An isoleucine on a loop, flanked by acidic residues and small hydrophobic ones, was the most distinctive feature of the site chosen on a DUF2190 family protein. The starting design, a 71-residue minibinder, met this surface mainly with its third helix, supported by its second. All structures here were predicted, and every judgment of binding was computed from their interfaces rather than measured.

Target sequence: MANTKAVHLESFEAAADLSAKQFYFVKLSANRTVNVPTAITDIPIGVLQNKPASGEAAEVMVIGRSKVSADETLTAGQLIGTSVDGQAALVEAGDTTVYRAGQVTIGAGAGEIAEAIINCVNLNVAP

Starting binder: DDINVTEAQVDKLTIAELETNLKKVVDAIDEAKKTGTTYTQTGNDTVFTVATLIALKAAGNRALRKKMREA

Here is the predicted structure of the unmutated complex.
């Protein structure tokens, strides 16, 4: 946590056991309840900061500089959104059905932890 | 249901086929992490490592985005 800076954190309920999904994107699955995305077109609400079991509080960074779990190789400056399973994946020009949720500040390889500035309040699809 | 796609084949699949296979790959990763570092398919006893599944998922996610971009 020493290298992250939250601007906006929210507490939600975990819809499932998310203890293995720290630093994944999450989406609303019900009122004030989050789960991991299941499609690249899902709308992320933020990045999971803790390891909640089902029904426990999920601490979600909506805006700020967060660690993110990488789906693929990421490099600084790249724009990201959710993979099919909530990891950080590249968003490219023409990805009109995928929401841009952040920008990489420290890259990583697939399955590793990167760092990104997250903004899940002003989501836009790629142009 | 068995994973029926390799990394080399992802570009040949339809969006629907990719979505189906990626769900299987995600489930396989989750299972492998719970029980160890490998996943054994029930239909043919093929053994995947977590590393192999991660690479397949990344390639599949990339292929899915590309196909949706082009659709």
């Amino acid at each position: 946590m020493a290298n992250t800076k939250a601007v906006h954190l929210e507490s939600f309920e975990a819809a499932a056991d998310l203890s293995a999904k720290q630093f994944y994107f999450v989406k609303l699955s019900a009122n004030r309840t989050v789960n991991v995305p299941t499609a690249i077109t899902d709308i992320p609400i933020g990045v999971l900061q803790n390891k909640p079991a089902s029904g426990e509080a999920a601490e979600v960074m909506v805006i700020g500089r967060s660690k993110v779990s990488a789906d693929e190789t990421l490099t600084a400056g790249q724009l990201i959104g959710t993979s099919v399973d909530g990891q950080a994946a590249l968003v490219e020009a023409g990805d009109t059905t995928v929401y841009r949720a952040g920008q990489v500040t420290i890259g990583a390889g697939a399955g590793e932890i990167a760092e990104a500035i997250i903004n899940c309040v002003n989501l836009n699809v790629a142009p | 249901d068995d994973i029926n796609v390799t990394e080399a084949q992802v570009d040949k699949l339809t969006i629907a086929e990719l979505e189906t296979n990626l769900k299987k790959v995600v489930d396989a990763i989750d299972e492998a992490k719970k029980t160890g570092t490998t996943y054994t398919q029930t239909g043919n006893d093929t053994v995947f490592t977590v590393a192999t599944l991660i690479a397949l998922k990344a390639a599949g996610n990339r292929a899915l985005r590309k196909k949706m971009r082009e659709a």

Each design was made from, and compared with, the best one so far, called the parent. Edits always refer to the binder.

The first design carried K12G, in helix 1, where Lys12 had no lasting contact with the target. It was marked as probably a worse binder. Gly12 made no contact either, and the binder's Ala58 now rested against the target's Asp71. The contacts did not explain the loss, although glycine tends to destabilize a helix.

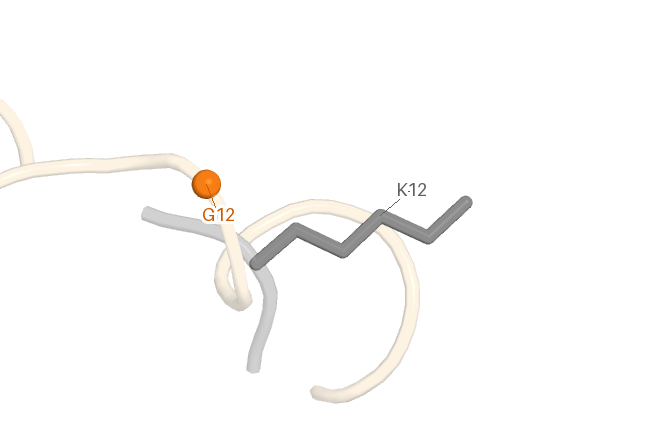
K12G, with no target residue near enough to draw; in the close-ups, old side chains are gray, new ones orange and target residues blue. Each close-up shows one of several predicted models, with close polar atoms joined by dashes; the text counts only contacts that most of the models share.

The next design combined D30N and A58G. Asp30, in helix 2, had formed a salt bridge with the target's Lys21, and Ala58, in helix 3, had packed against the target's Glu72. Computationally, this binder compared favorably with the parent and replaced it. Asn30 held Lys21 by a hydrogen bond, while Gly58 only grazed the target's Asp71. The binder's Lys33, Lys57 and Arg65 gained contacts with the target's Tyr24, Val84 and Leu90, respectively, while its Asn61 lost a hydrogen bond to Asp71 and its packing on Val84. Shedding a methyl group may have let helix 3 settle differently, but neither edit could be credited alone.

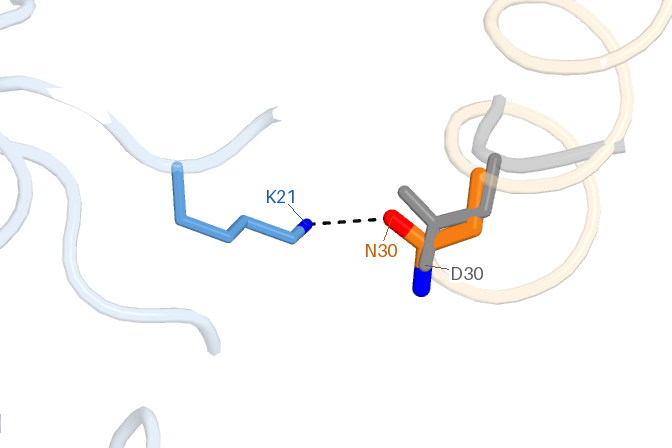
D30N beside the target's Lys21.

L64R altered helix 3 where Leu64 lay against the target's Ile40. The predicted outcome for engagement of the target was a large loss. No reliable bound arrangement emerged, plausibly because a long, charged side chain was a poor partner for isoleucine.

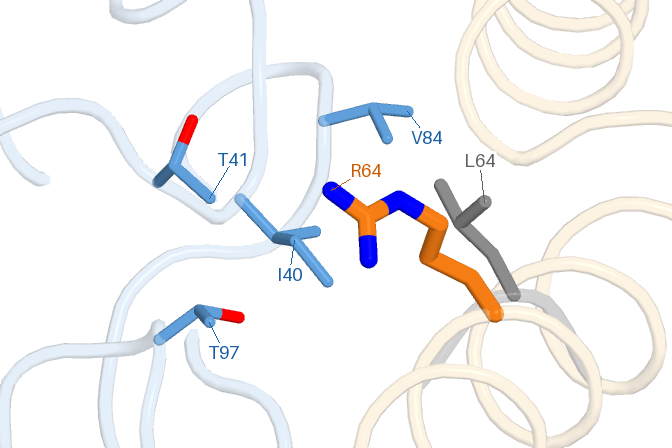
L64R with the target's Ile40, Thr41, Val84 and Thr97.

L64F put an aromatic ring in place of the same leucine on Ile40. It likely made the binder far looser than the parent. Again the complex could not be modelled with confidence. Since phenylalanine is also hydrophobic, size and shape seemed to matter as well as polarity.

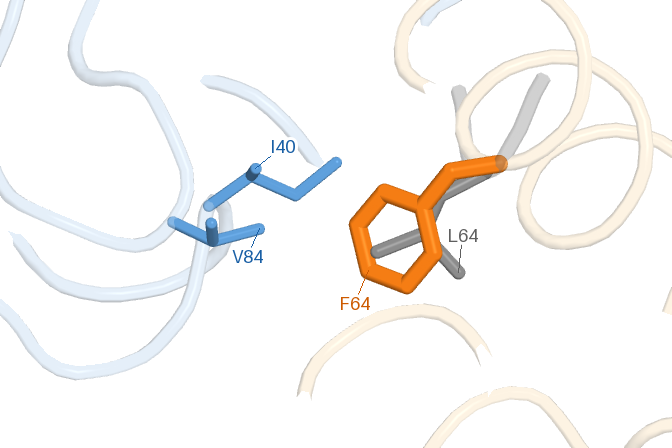
L64F with the target's Ile40 and Val84.

Q41N shortened Gln41, a residue in the binder's first strand with no persistent target contact. After this edit the binder was expected to bind more tightly, and it became the parent. Asn41 also stayed clear of the target, so the contacts offered no explanation; an effect on the binder's own fold was possible.

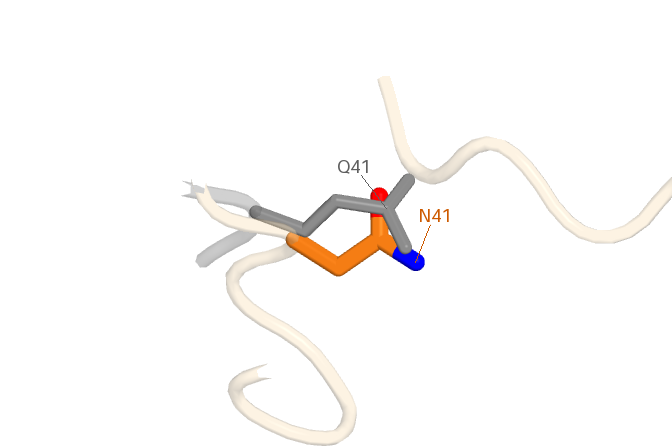
Q41N, with no target residue close enough to be shown.

N61H changed the middle of helix 3, where Asn61 packed against the target's Asp71 and Ser83 and hydrogen-bonded to the backbone of Val84. The design was judged probably a much worse binder. His61 kept the backbone bond and touched Ser83 and Val84, but no longer Asp71. The binder's Asn30 lost its bond to Lys21, and its Lys57 stopped packing on Val84 and Asp85. The bulkier ring may have pushed neighboring parts of the interface apart.

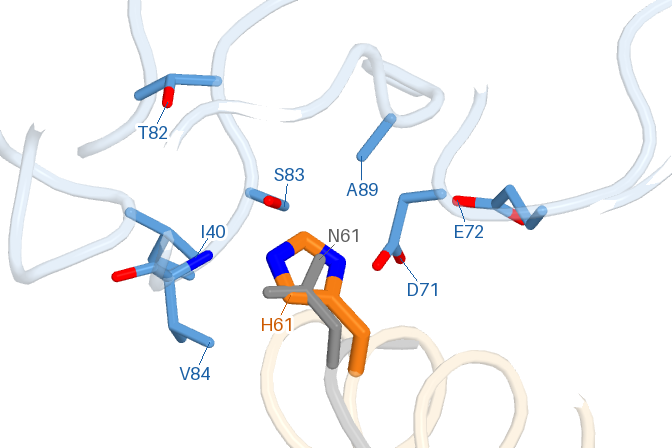
N61H among target residues including Asp71, Ser83 and Val84.

K57R and R62M were made together in helix 3. Lys57 had formed salt bridges with the target's Asp71 and Asp85, a hydrogen bond with Gln87, and packing contacts with Val84 and Asp85. Arg62 had lain against the target's Glu72 and paired with its charge. In the computation, this binder compared very unfavorably with the parent. Its placement was uncertain. Methionine could not form a salt bridge, and arginine's broad tip may not have fitted where lysine's did; either edit could have been responsible.

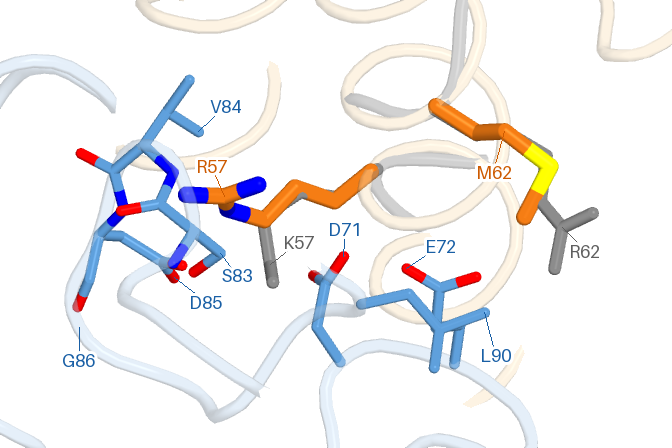
K57R and R62M laid onto the parent's pose, near the target's Asp71, Glu72 and Asp85.

Another design paired K57R with V26A, exchanging the lysine between the target's Asp71 and Asp85 and trimming the helix 2 valine that packed on Asp85. The modelled result for target engagement was a severe loss. No convincing complex was obtained. Suspicion fell on Arg57, common to both paired designs, but it was never tested alone, and alanine may have left a gap over Asp85.

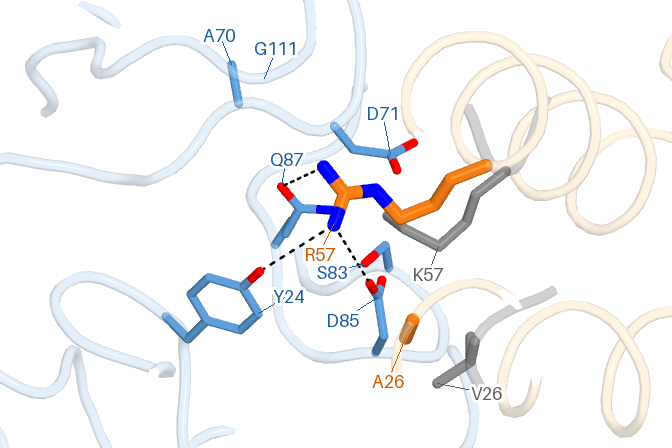
K57R and V26A with target residues including Asp71, Asp85 and Gln87.

R65K replaced a helix 3 arginine that formed salt bridges with the target's Glu72 and Asp95, packed on Leu90 and hydrogen-bonded to its backbone. The edit likely made the binder neither tighter nor looser, and the parent was retained. Lys65 preserved the Glu72 bridge and the backbone bond, and packed on Asp95 and Val98. The binder's Lys33 gained a bond to the backbone of the target's Ala20, while its Asn61 drew away from Asp71. Another long hydrogen-bond donor could apparently do much the same job.

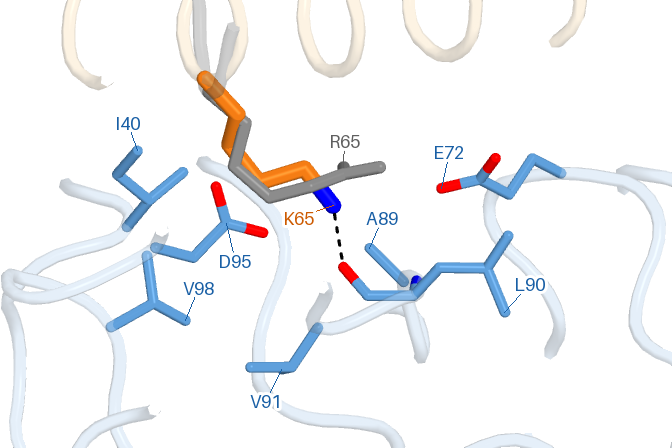
R65K with target residues including Glu72, Leu90, Asp95 and Val98.

N61R introduced a positive charge where Asn61 met the target's Asp71, Ser83 and Val84 backbone. After this edit the binder was predicted to bind far more loosely. It had no dependable position on the target. Despite the acidic residues nearby, there was probably too little room for arginine.

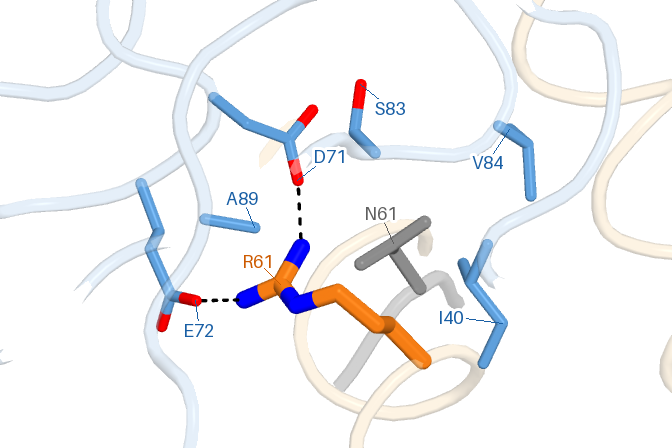
N61R with target residues including Asp71, Glu72, Ser83 and Val84.

K57N and R65M together removed the lysine that bridged the target's Asp71 and Asp85 and the arginine that reached Glu72, Asp95 and Leu90. The pair was rated probably a far worse binder. No trustworthy binding mode was found. Asparagine was perhaps too short and neutral for the aspartates, and methionine could not donate a hydrogen bond to the Leu90 backbone, but these effects were not separated.

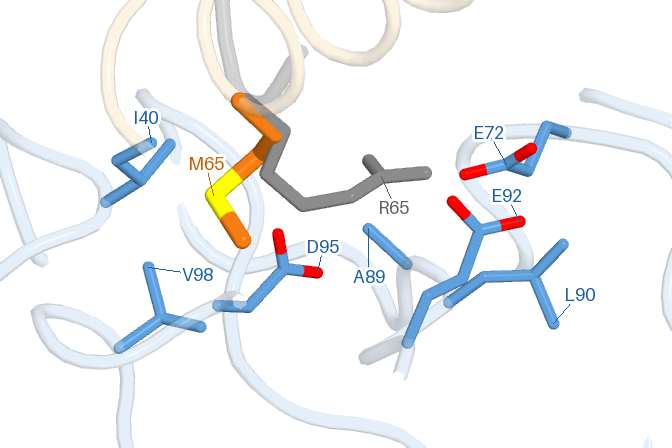
R65M, from the K57N and R65M design laid onto the parent's pose, near the target's Glu72, Leu90 and Asp95.

R65Q placed a neutral amide where Arg65 had engaged the target's Glu72, Asp95 and Leu90. Computationally, the binder carrying it bound better than the parent and took its place. Gln65 kept the bond to the Leu90 backbone, hydrogen-bonded to Asp95 and packed on Val98. The binder's Arg62 now also packed on Leu90, bonded to its backbone and formed a salt bridge with Glu92. Position 65 thus seemed to need a hydrogen-bond donor more than a charge, and the smaller glutamine may have made room for Arg62.

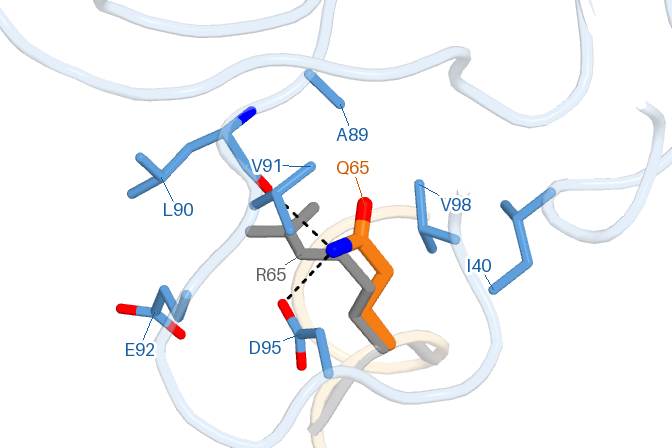
R65Q with target residues including Leu90, Glu92, Asp95 and Val98.

L64W substituted the largest side chain for the leucine resting on the target's Ile40. Its predicted effect on engagement was a large loss. Trp64 spread over the target's Ala39, Ile40 and Val84, but the binder's Asn61 lost touch with Asp71, Gln65 lost its bond to Asp95, and Met68 left Ile40. The ring probably wedged helix 3 away, consistent with a space too small for arginine or phenylalanine as well.

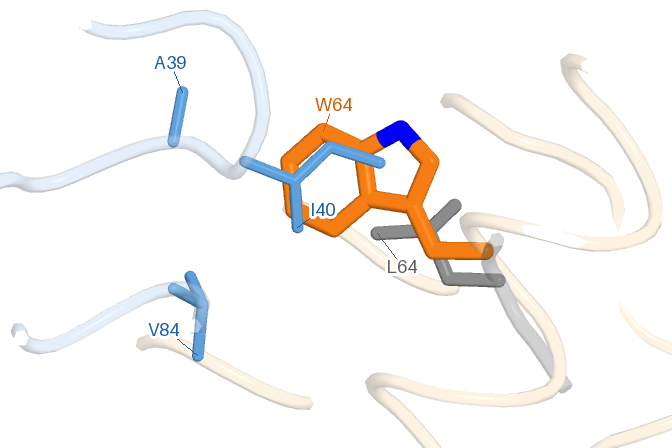
L64W with the target's Ala39, Ile40 and Val84.

N61L exchanged the amide beside the target's Asp71, Ser83 and Val84 backbone for a hydrocarbon of similar size. It likely made the binder much looser than the parent. The model could not place this binder confidently. Leucine offered no hydrogen bond and histidine and arginine were larger, suggesting that the position needed both compactness and polarity.

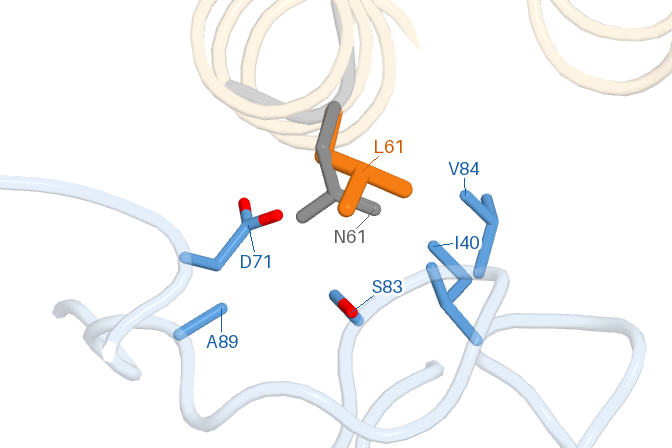
N61L laid onto the parent's pose, near the target's Asp71, Ser83 and Val84.

M68E altered the far end of helix 3, where Met68 packed on the target's Ile40 and Thr97. After the edit, the binder was expected to bind more loosely. Glu68 touched only Thr97, and the binder's Arg69 no longer packed on Asp95. A carboxylate probably suited neither the isoleucine nor the acidic loop nearby.

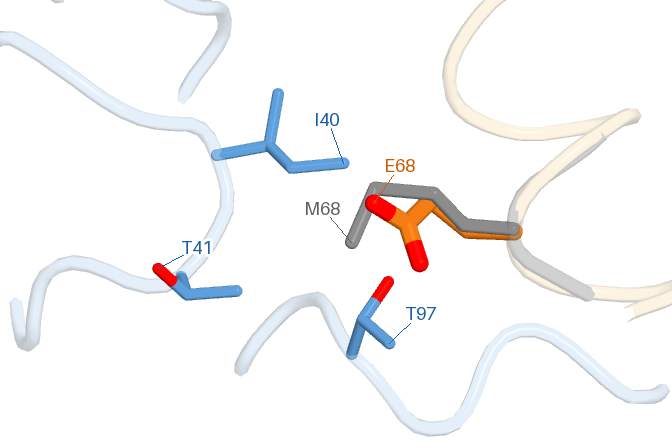
M68E with the target's Ile40, Thr41 and Thr97.

R69N replaced the adjacent arginine, which formed salt bridges with the target's Glu92 and Asp95 and packed on Gly94 and Asp95. This design was classed as probably a worse binder. Asn69 still touched Asp95 and hydrogen-bonded to it and to Thr96, while the binder's Gln65 lost its bond to Asp95. Neutral hydrogen bonds apparently did not make up for the lost charge pairing.

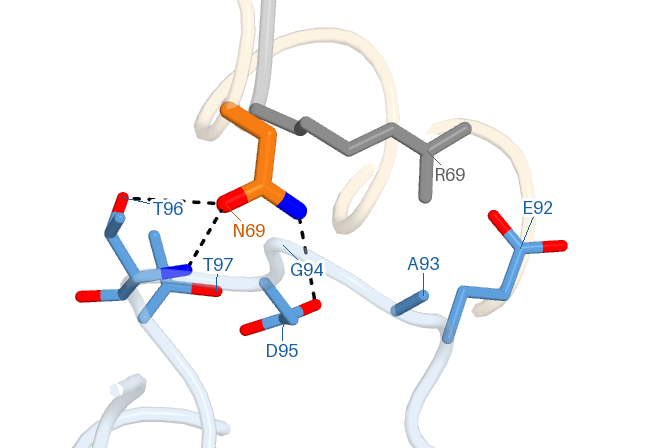
R69N beside the target loop from Glu92 to Thr97.

The best design overall carried D30N, A58G, Q41N and R65Q. It was predicted to bind far better than the starting design, with a confidently modelled interface.

Final binder: DDINVTEAQVDKLTIAELETNLKKVVDAINEAKKTGTTYTNTGNDTVFTVATLIALKGAGNRALQKKMREA

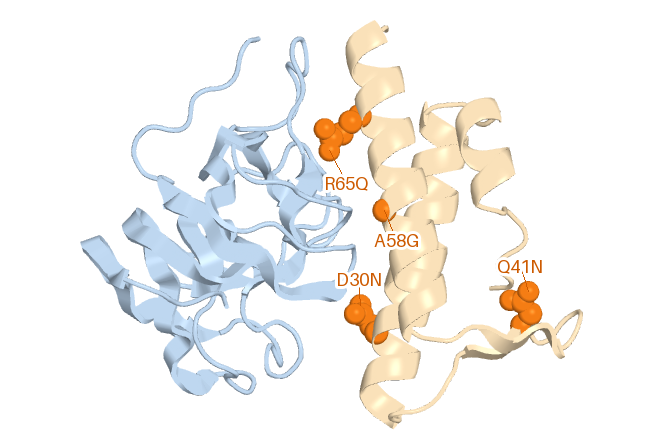
The final complex, with the target pale blue, the binder pale orange and side chains that differ from the start as orange spheres.

The predictions favored a closely seated helix 3. Against the target's Ile40, they preferred leucine at binder position 64 and methionine at 68. They favored a compact amide at 61 for the Val84 backbone, glutamine at 65 for the Leu90 backbone and Asp95, and arginine at 69 for Glu92 and Asp95. Lys57, between the target's Asp71 and Asp85, and Arg62, reaching Glu72 and Glu92, also appeared worth keeping, although neither was edited alone. The binder's Leu22, Val26 and Ile54 supplied surrounding packing, and Asn30 with Gly58 was favored as a pair. The changes to avoid, on these predictions, were larger side chains at 61 or 64, a nonpolar one at 61, an acid at 68, loss of the charge at 69, and glycine at position 12 in helix 1.